# Editing a nanobody against an AsnC family transcriptional regulator

The surface this nanobody covers is a β-sheet face of an AsnC family transcriptional regulator, together with a short adjoining loop. Tyrosine, methionine and valine side chains form a largely hydrophobic patch, with polar and charged residues alongside.

Target sequence: MVVAYVMVKAASGDADRIREAIRDLDGVAEAHIVAGDMDFVVKVDVADPTDVKRVAADGVQAISGVEDTQTYIAMG

Starting nanobody: QLQLVESGGGLVQAGGSMRLSCAASGTSDILYMGWHRQAPGKQRELVAKIFADETRYDDSVKGRFTISRDNTKNTVYLQMNSLKVEDTAVYYCAAILLEDLGKEYWGQGTQVTVSS

Predicted structure:
């Protein structure tokens, strides 16, 4: 199993909608709103490192209002 | 538990430089550290952050401010150059731990005042 952490920046707007949309993606274990600029921290738990890109780039980045993501793949 | 202590704030003239420090005390693995600021009457805004080994900056400070991390990973710095009156704010350090992503840790804030 591969664990990754994704920091998400969104435009101002409906943080609850974006968090729910993130939580609905296959491979997302946790999603939390962080204070400030509509940021989220997301824990991704998938079988294969290539699935991390699918979740972050194809999933999270595609949600309306998401501006940017940064991904850290845990090494353990 | 994690405690964040900011230091380095104070009064500086426009065009000047100042360096803020944020020391994290504790033994927890830190996923994220960043600087936010809040000017009177405004919402708190992100200034700069470091996530793993990647840095990001608000557009208003890009090219003037630099975030960096001590080799120990428990202290971050904000080097502020070419300061403007608009940079006047209370600056807060924030962190998120790997073991508890739902909890943000915040420092008490340090005042930065830029005079013309």
């Amino acid at each position: 199993m591969v664990v990754a952490y994704v920091m998400v920046k969104a435009a101002s707007g409906d943080a609850d909608r974006i968090r729910e949309a993130i939580r609905d993606l296959d491979g997302v274990a946790e999603a939390h709103i962080v204070a400030g600029d509509m940021d989220f921290v997301v824990k991704v738990d998938v079988a294969d490192p290539t699935d991390v890109k699918r979740v972050a780039a194809d999933g999270v980045q595609a949600i309306s209002g998401v501006e940017d993501t940064q991904t850290y793949i845990a090494m353990g | 538990q994690l405690q964040l202590v900011e230091s380095g704030g104070g009064l500086v003239q426009a065009g000047g430089s100042m360096r803020l420090s944020c020391a994290a005390s504790g033994t927890s693995d830190i996923l994220y550290m960043g600087w936010h600021r809040q000017a009177p009457g405004k919402q708190r805004e992100l200034v700069a952050k470091i996530f793993a080994d990647e840095t990001r900056y608000d557009d208003s400070v890009k090219g003037r401010f630099t975030i960096s991390r001590d080799n120990t990973k428990n202290t971050v710095y904000l080097q502020m150059n070419s300061l403007k009156v608009e940079d006047t704010a209370v600056y807060y350090c924030a962190a998120i731990l790997l073991e508890d992503l739902g909890k943000e840790y915040w420092g008490q804030g340090t005042q930065v005042t830029v005079s013309s």

Numbering runs sequentially along each chain rather than by an antibody scheme. Every structure and effect on binding here comes from computation, not experiment. Each step edits the reference, the best design so far, and is compared with it. Only improvements are carried forward.

## Step 1: Phe51His

The predicted outcome of Phe51His is a loss of binding. In the binder's CDR2, Phe51 lies across target Tyr5, Val6, Met7, Gln70, Thr71 and Tyr72. With histidine, no reliable pose emerges, perhaps because a polar ring suits this greasy patch poorly.

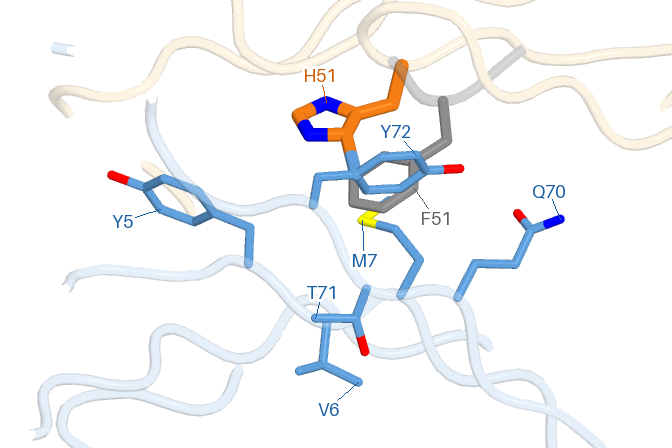
Phe51His near target Tyr5, Met7 and Tyr72, with the old side chain gray, the new one orange and target residues blue. Here and below, any dashes link polar atoms that lie close in one sampled model; the discussion ignores those that don't recur across predictions.

## Step 2: Phe51Asn and Glu54Pro

The Phe51Asn, Glu54Pro variant is expected to lose affinity. A small amide replaces the ring, and proline cannot reproduce Glu54's hydrogen bond to target Gln70. The binder's placement becomes uncertain, and either edit could be responsible.

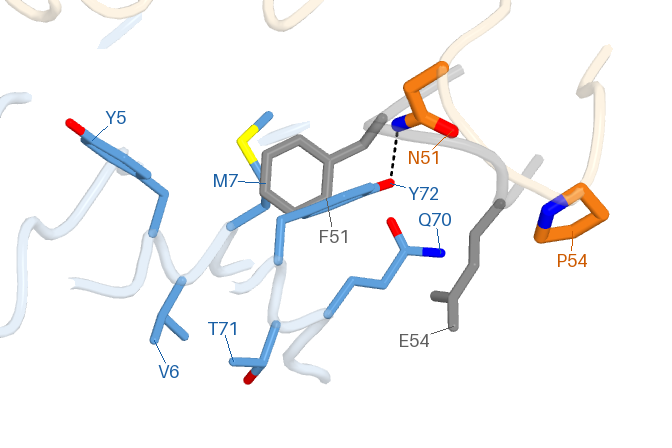
Phe51Asn and Glu54Pro near target Met7, Gln70 and Tyr72.

## Step 3: Ala52Leu and Leu101Phe

By the model's reckoning, Ala52Leu with Leu101Phe gives a weaker binder than the reference. Ala52 touches target Tyr72, while Leu101 in CDR3 rests on target Tyr5, Val41 and Lys43. The added bulk may crowd these sites, though there is no dependable pose to confirm it.

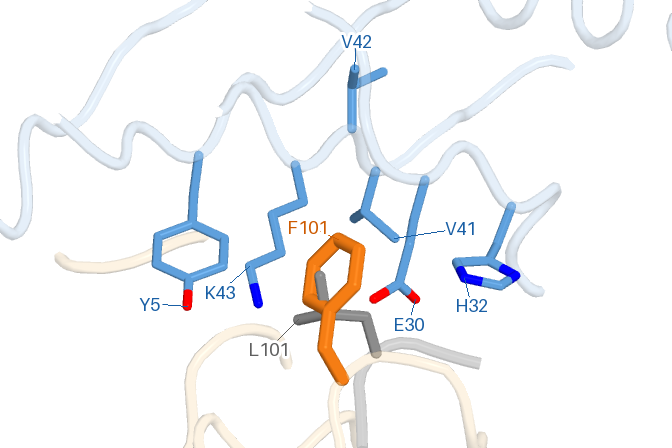
Leu101Phe near target Tyr5, Val41 and Lys43.

## Step 4: Phe51Ile and Glu54Arg

With Phe51Ile and Glu54Arg, the binder's predicted hold is looser. The pair removes the broad ring and reverses the charge of a residue that hydrogen-bonds to target Gln70. The variant cannot be placed reliably, so its contacts are unknown.

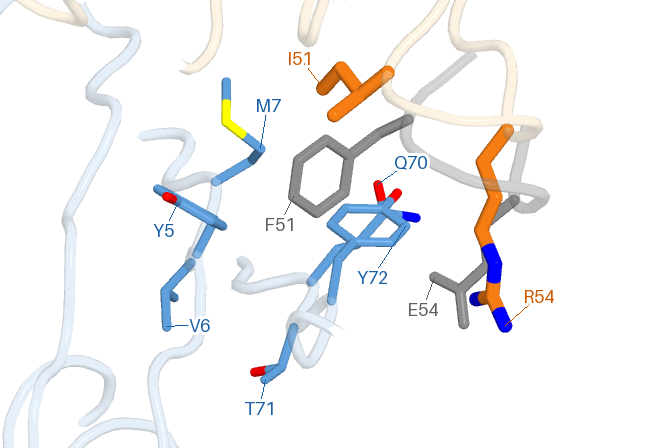
Phe51Ile and Glu54Arg near target Met7, Gln70 and Tyr72.

## Step 5: Phe51Ile and Glu104Asp

In the modelled complex, Phe51Ile with Glu104Asp is roughly affinity-neutral. Ile51 keeps only target Met7 and Tyr72. In CDR3, the shorter Asp104 preserves the hydrogen bond to the backbone of target Ala35 but no longer reaches Val34. Binder Tyr32 leaves target Met7, and binder Arg56 loses its salt bridge to target Asp68. The contacts do not explain why these losses cost so little. The starting design remains the reference.

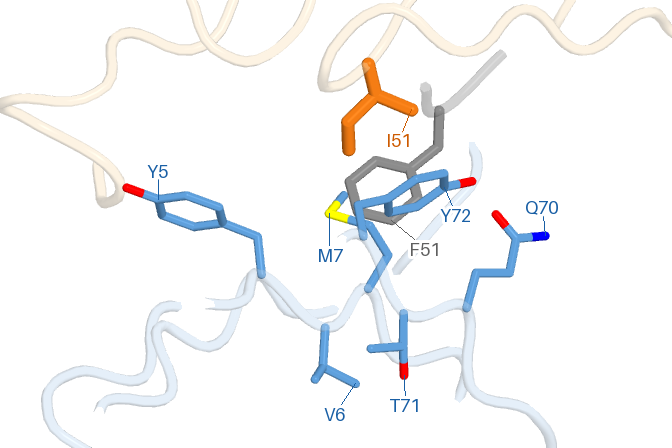
Phe51Ile near target Met7 and Tyr72.

## Step 6: Leu98Phe and Leu101Ile

The computed outcome of Leu98Phe with Leu101Ile is improved engagement of the target. In CDR3, Phe98 keeps target Tyr5 and adds Tyr72, setting a ring against both tyrosines. Ile101 retains target Tyr5, Val41 and Lys43 and also reaches Glu30 and His32. The wider packing probably explains the gain, though neither edit is tested alone. Both enter the reference.

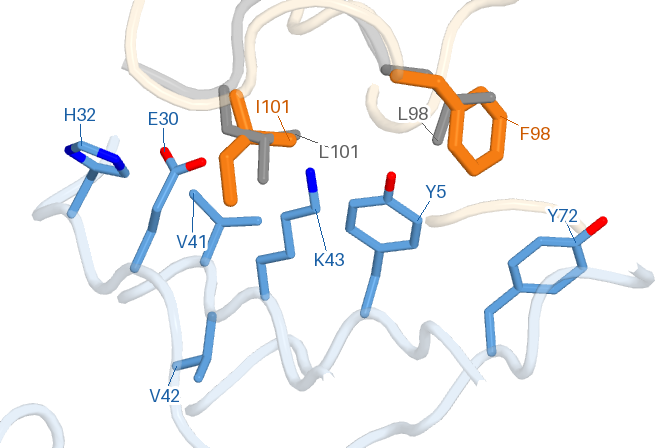
Leu98Phe and Leu101Ile near target Tyr5, Glu30, His32 and Tyr72.

## Step 7: Phe51Ile and Gly102Glu

The Phe51Ile, Gly102Glu variant is predicted to lose much affinity, and it finds no convincing pose. Gly102 in CDR3 only grazes target Glu30 and His32, so a glutamate there may be crowded or repelled by Glu30. Losing the Phe51 ring may also contribute.

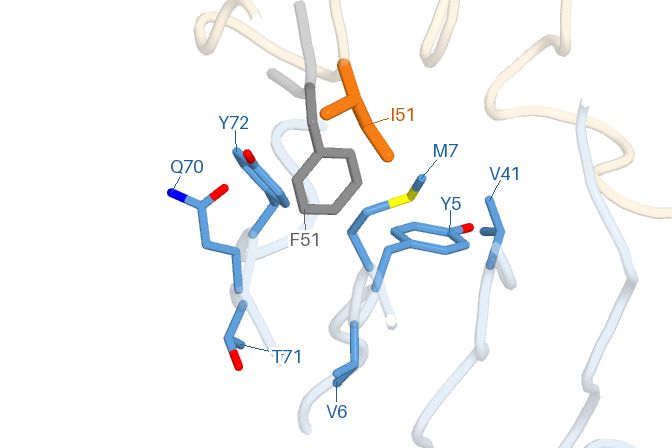
Phe51Ile near target Tyr5, Met7 and Tyr72.

## Step 8: Leu31Phe

As modelled, Leu31Phe makes a weaker binder than the reference. Leu31 in CDR1 rests on target Tyr5, and phenylalanine extends to Met7 and Val41 as well. However, binder Phe51 loses target Tyr5, suggesting that the new ring gains its contacts at a neighbour's expense.

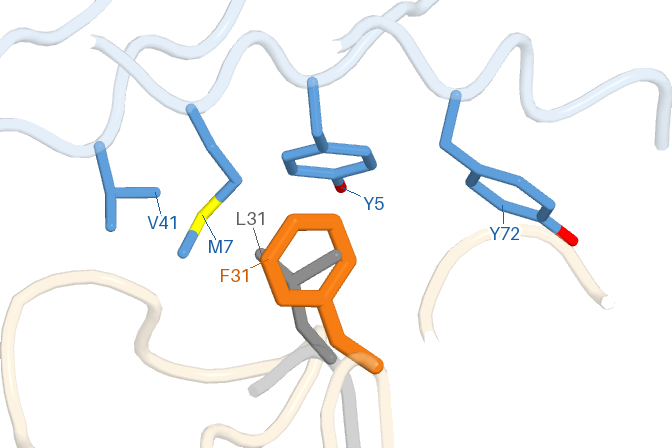
Leu31Phe near target Tyr5, Met7 and Val41.

## Step 9: Phe98Val and Ile101His

With Phe98Val and Ile101His, the expected hold is far looser. Valine is probably too short to span target Tyr5 and Tyr72, and histidine brings polarity to the site on target Val41. No trustworthy pose is available to check either idea.

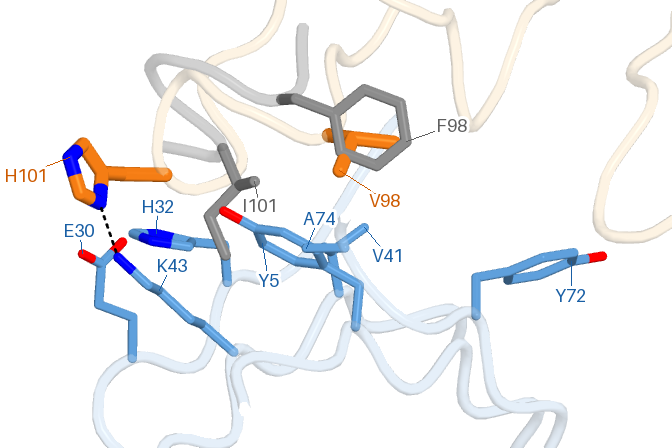
Phe98Val and Ile101His near target Tyr5, Val41 and Tyr72.

## Step 10: Leu31Ile and Phe51Ala

Leu31Ile with Phe51Ala is computed to be a strongly affinity-reducing change. Both original residues touch target Tyr5, and the variant has no well-defined pose. Cutting Phe51 to a methyl group likely strips away much packing, although the altered branching at binder position 31 may also matter.

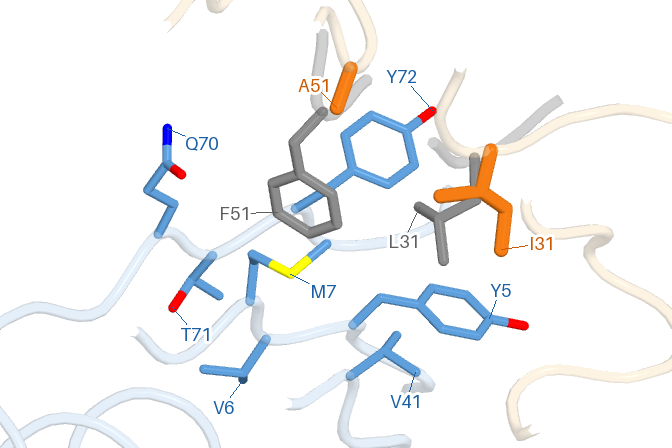
Leu31Ile and Phe51Ala, laid onto the earlier design's pose, near target Tyr5, Met7 and Tyr72.

## Step 11: Lys49Thr, Ala52Met and Arg56Leu

The predicted outcome of Lys49Thr, Ala52Met and Arg56Leu is a large loss of binding. In the reference CDR2, Lys49 forms a salt bridge with target Asp39, and Arg56 with target Asp68. The edits remove both positive charges and add bulk beside target Tyr72. Any of these could explain why the pose becomes uncertain.

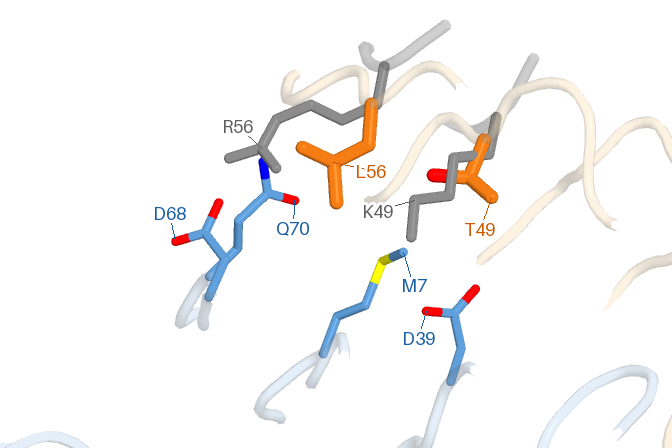
Lys49Thr and Arg56Leu near target Asp39, Asp68 and Gln70.

## Step 12: Phe51Thr

The Phe51Thr variant is expected to lose affinity. Where the ring spanned the target strands carrying Met7 and Tyr72, threonine merely brushes Met7. It appears too small and polar to cover this patch.

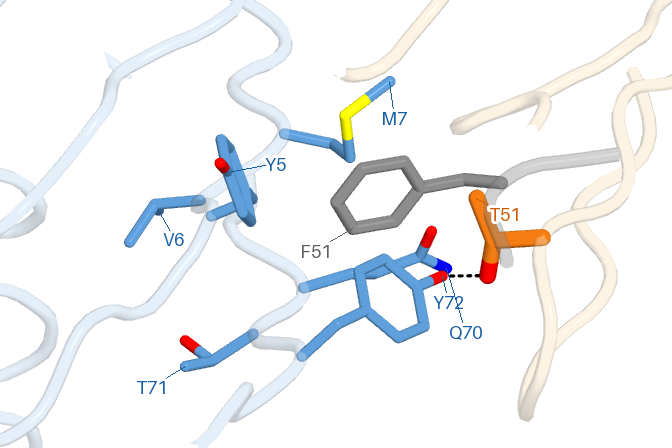
Phe51Thr near target Met7 and Tyr72.

## Step 13: Phe51Trp, Ile101Val and Glu104Tyr

By the model's reckoning, Phe51Trp, Ile101Val and Glu104Tyr together weaken binding. The pose shifts: Trp51 sits against target Met7, Val34, Asp39, Phe40 and Val41 and hydrogen-bonds to the backbone of Val8. Val101 keeps only target Tyr5 and Val41, and Tyr104 only the hydrogen bond to target Ala35. Binder Leu31 leaves target Tyr5 for Met7 and Val41. Tryptophan may be too large for the original site, but its effect is not isolated.

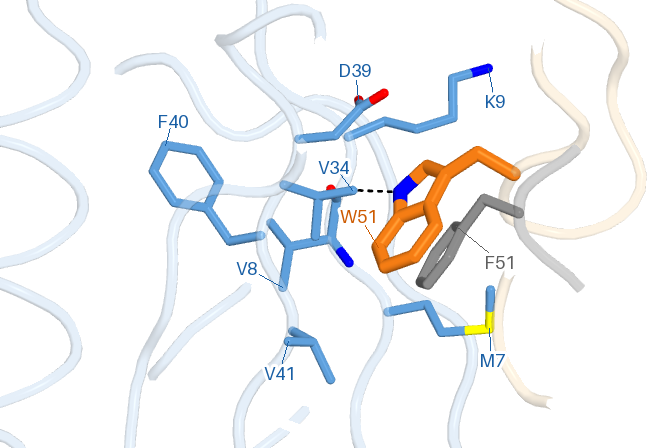
Phe51Trp, with the old binder laid onto the new pose, near target Met7, Val8, Val34 and Phe40.

## Step 14: Ala52Gly

With Ala52Gly, the binder's predicted hold is tighter. Alanine rests on target Tyr72, whereas glycine hardly reaches it, so the contacts do not explain the gain. Glycine may let the CDR2 backbone settle more comfortably. The edit joins the reference.

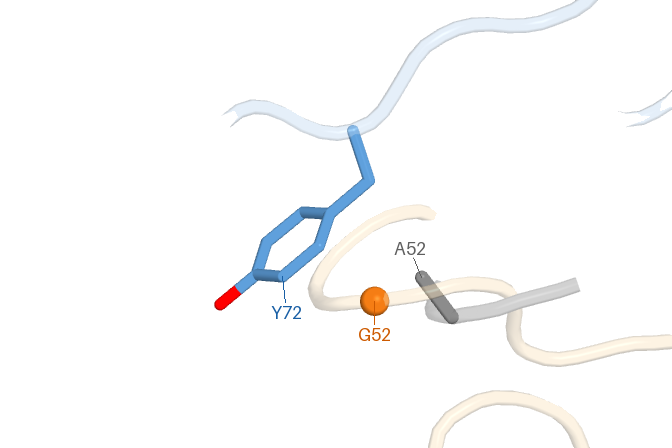
Ala52Gly near target Tyr72.

## Step 15: Leu31Ile and Gly52Ser

In the modelled complex, Leu31Ile with Gly52Ser reduces affinity. Ile31 still meets target Tyr5, and Ser52 restores contact with target Tyr72. Binder Lys49 trades a hydrogen bond to target Gln70 for a salt bridge with Asp39. The result fits a preference for glycine at binder position 52, without proving it.

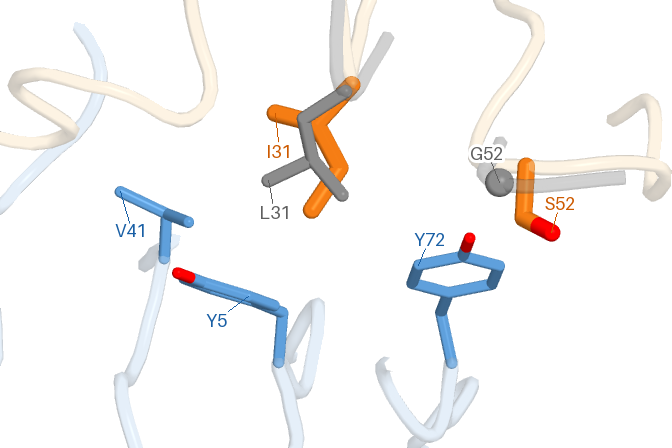
Leu31Ile and Gly52Ser near target Tyr5 and Tyr72.

## Step 16: Tyr32Ile, Phe51Met and Lys103Asn

The computed outcome of Tyr32Ile, Phe51Met and Lys103Asn is improved binding. Ile32 in CDR1 stays on target Met7, and Met51 keeps all the ring's partners except target Gln70, plausibly because its flexible hydrophobic chain moulds to the sheet. Binder position 103 has no lasting target contact before or after.

Elsewhere, binder His36, Lys49 and Glu54 gain packing against target Ala35, Met7 and Gln70, respectively. The credit cannot be divided, and all three edits enter the reference.

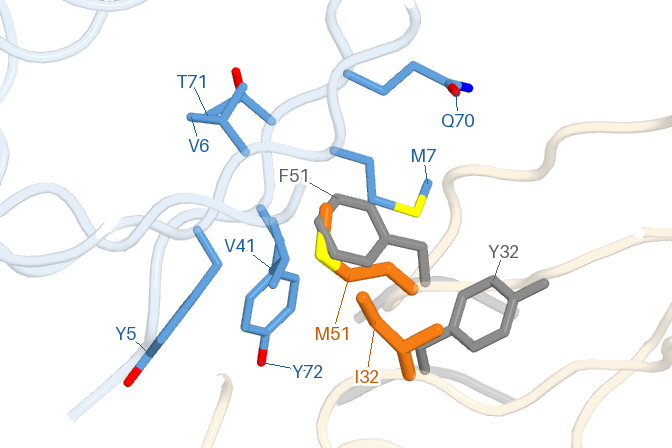
Tyr32Ile and Phe51Met near target Tyr5, Met7 and Tyr72.

## Step 17: Met51Ile and Arg56Tyr

The Met51Ile, Arg56Tyr variant is predicted to lose a great deal of affinity. The shorter, branched Ile51 gives up target Tyr5, Val6 and Thr71. In this reference, Arg56 lies against target Lys9 and pairs with Asp39, whereas the uncharged tyrosine rests on Gln70. Binder Glu54 also loses its hydrogen bond to target Gln70. The packing and polar losses probably add up.

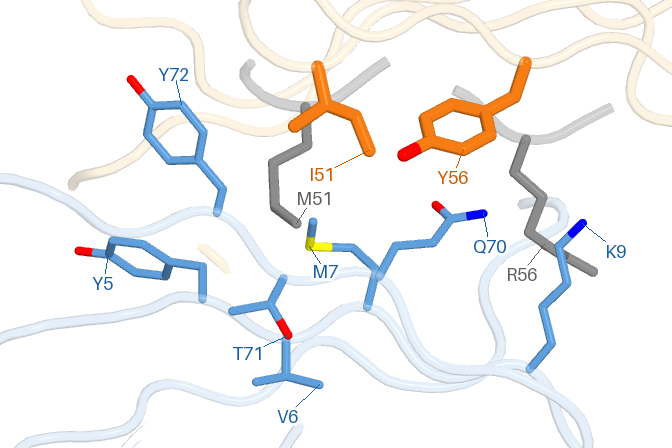
Met51Ile and Arg56Tyr near target Met7, Lys9, Gln70 and Tyr72.

## Step 18: Leu31Phe

As modelled, Leu31Phe makes a much weaker binder than the current reference. The ring keeps target Tyr5 and adds Val41 and Tyr72, but binder Met51 loses target Tyr5 and Thr71, and binder Glu54 its hydrogen bond to target Gln70. As in step 8, extra bulk in CDR1 seems to disturb CDR2.

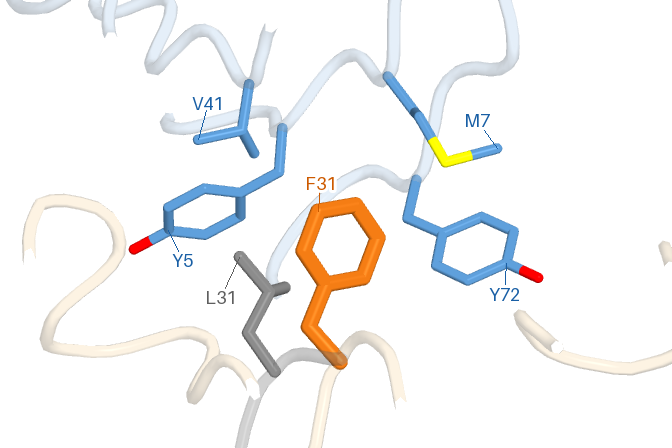
Leu31Phe near target Tyr5, Val41 and Tyr72.

## Step 19: Met51Phe and Phe98Pro

With Met51Phe and Phe98Pro, the expected hold is looser. Phe51 regains target Gln70, but binder Glu54 and Thr55 lose their hydrogen bonds to it. Pro98 keeps target Tyr5 and adds a backbone hydrogen bond there, while giving up Tyr72. Either set of losses could outweigh the gains.

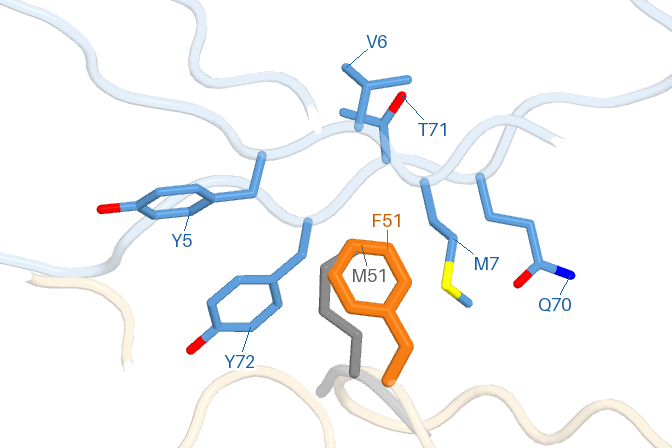
Met51Phe near target Met7, Gln70 and Tyr72.

## The resulting design

The best design is the reference from step 16, predicted to bind far better than the start. It carries Tyr32Ile, Phe51Met, Ala52Gly, Leu98Phe, Leu101Ile and Lys103Asn.

Final nanobody: QLQLVESGGGLVQAGGSMRLSCAASGTSDILIMGWHRQAPGKQRELVAKIMGDETRYDDSVKGRFTISRDNTKNTVYLQMNSLKVEDTAVYYCAAILFEDIGNEYWGQGTQVTVSS

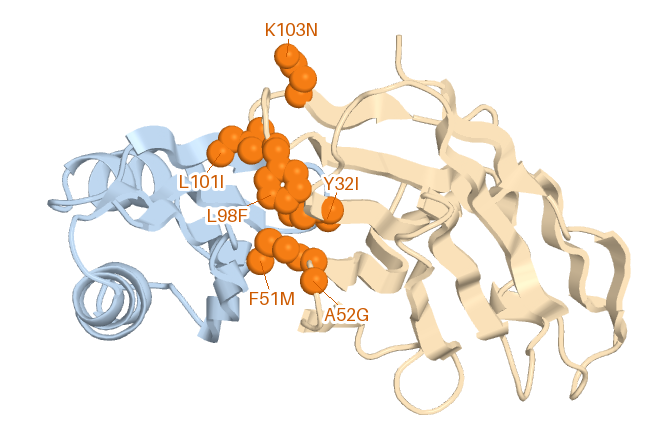
The final complex, with the target pale blue, the binder pale orange and side chains that differ from the start as orange spheres.

## What this target wants from a binder

The predictions favor well-fitted hydrophobic cover over target Tyr5, Met7, Val41 and Tyr72. On the binder, that means methionine or phenylalanine at 51, leucine at 31, and phenylalanine at 98 paired with isoleucine at 101, with glycine preferred at 52. Binder Ile32 also covers target Met7, while binder His36, Ile96, Glu104 and Trp106 hold target Val34 and Ala35 between them.

Around this patch, the favored design keeps polar partners: positive binder residues at 49 and 56 for target Asp39, and hydrogen bonds from binder Glu54 and Thr55 to target Gln70 and from binder Glu104 to target Ala35.

The predictions argue against small or polar residues at binder position 51, and against phenylalanine at 31, whose extra contacts come with losses next door. Isoleucine at 51 at best breaks even. Combined edits also caution, less directly, against shrinking 98, enlarging 52, placing glutamate at 102 or removing the charges at 49 and 56.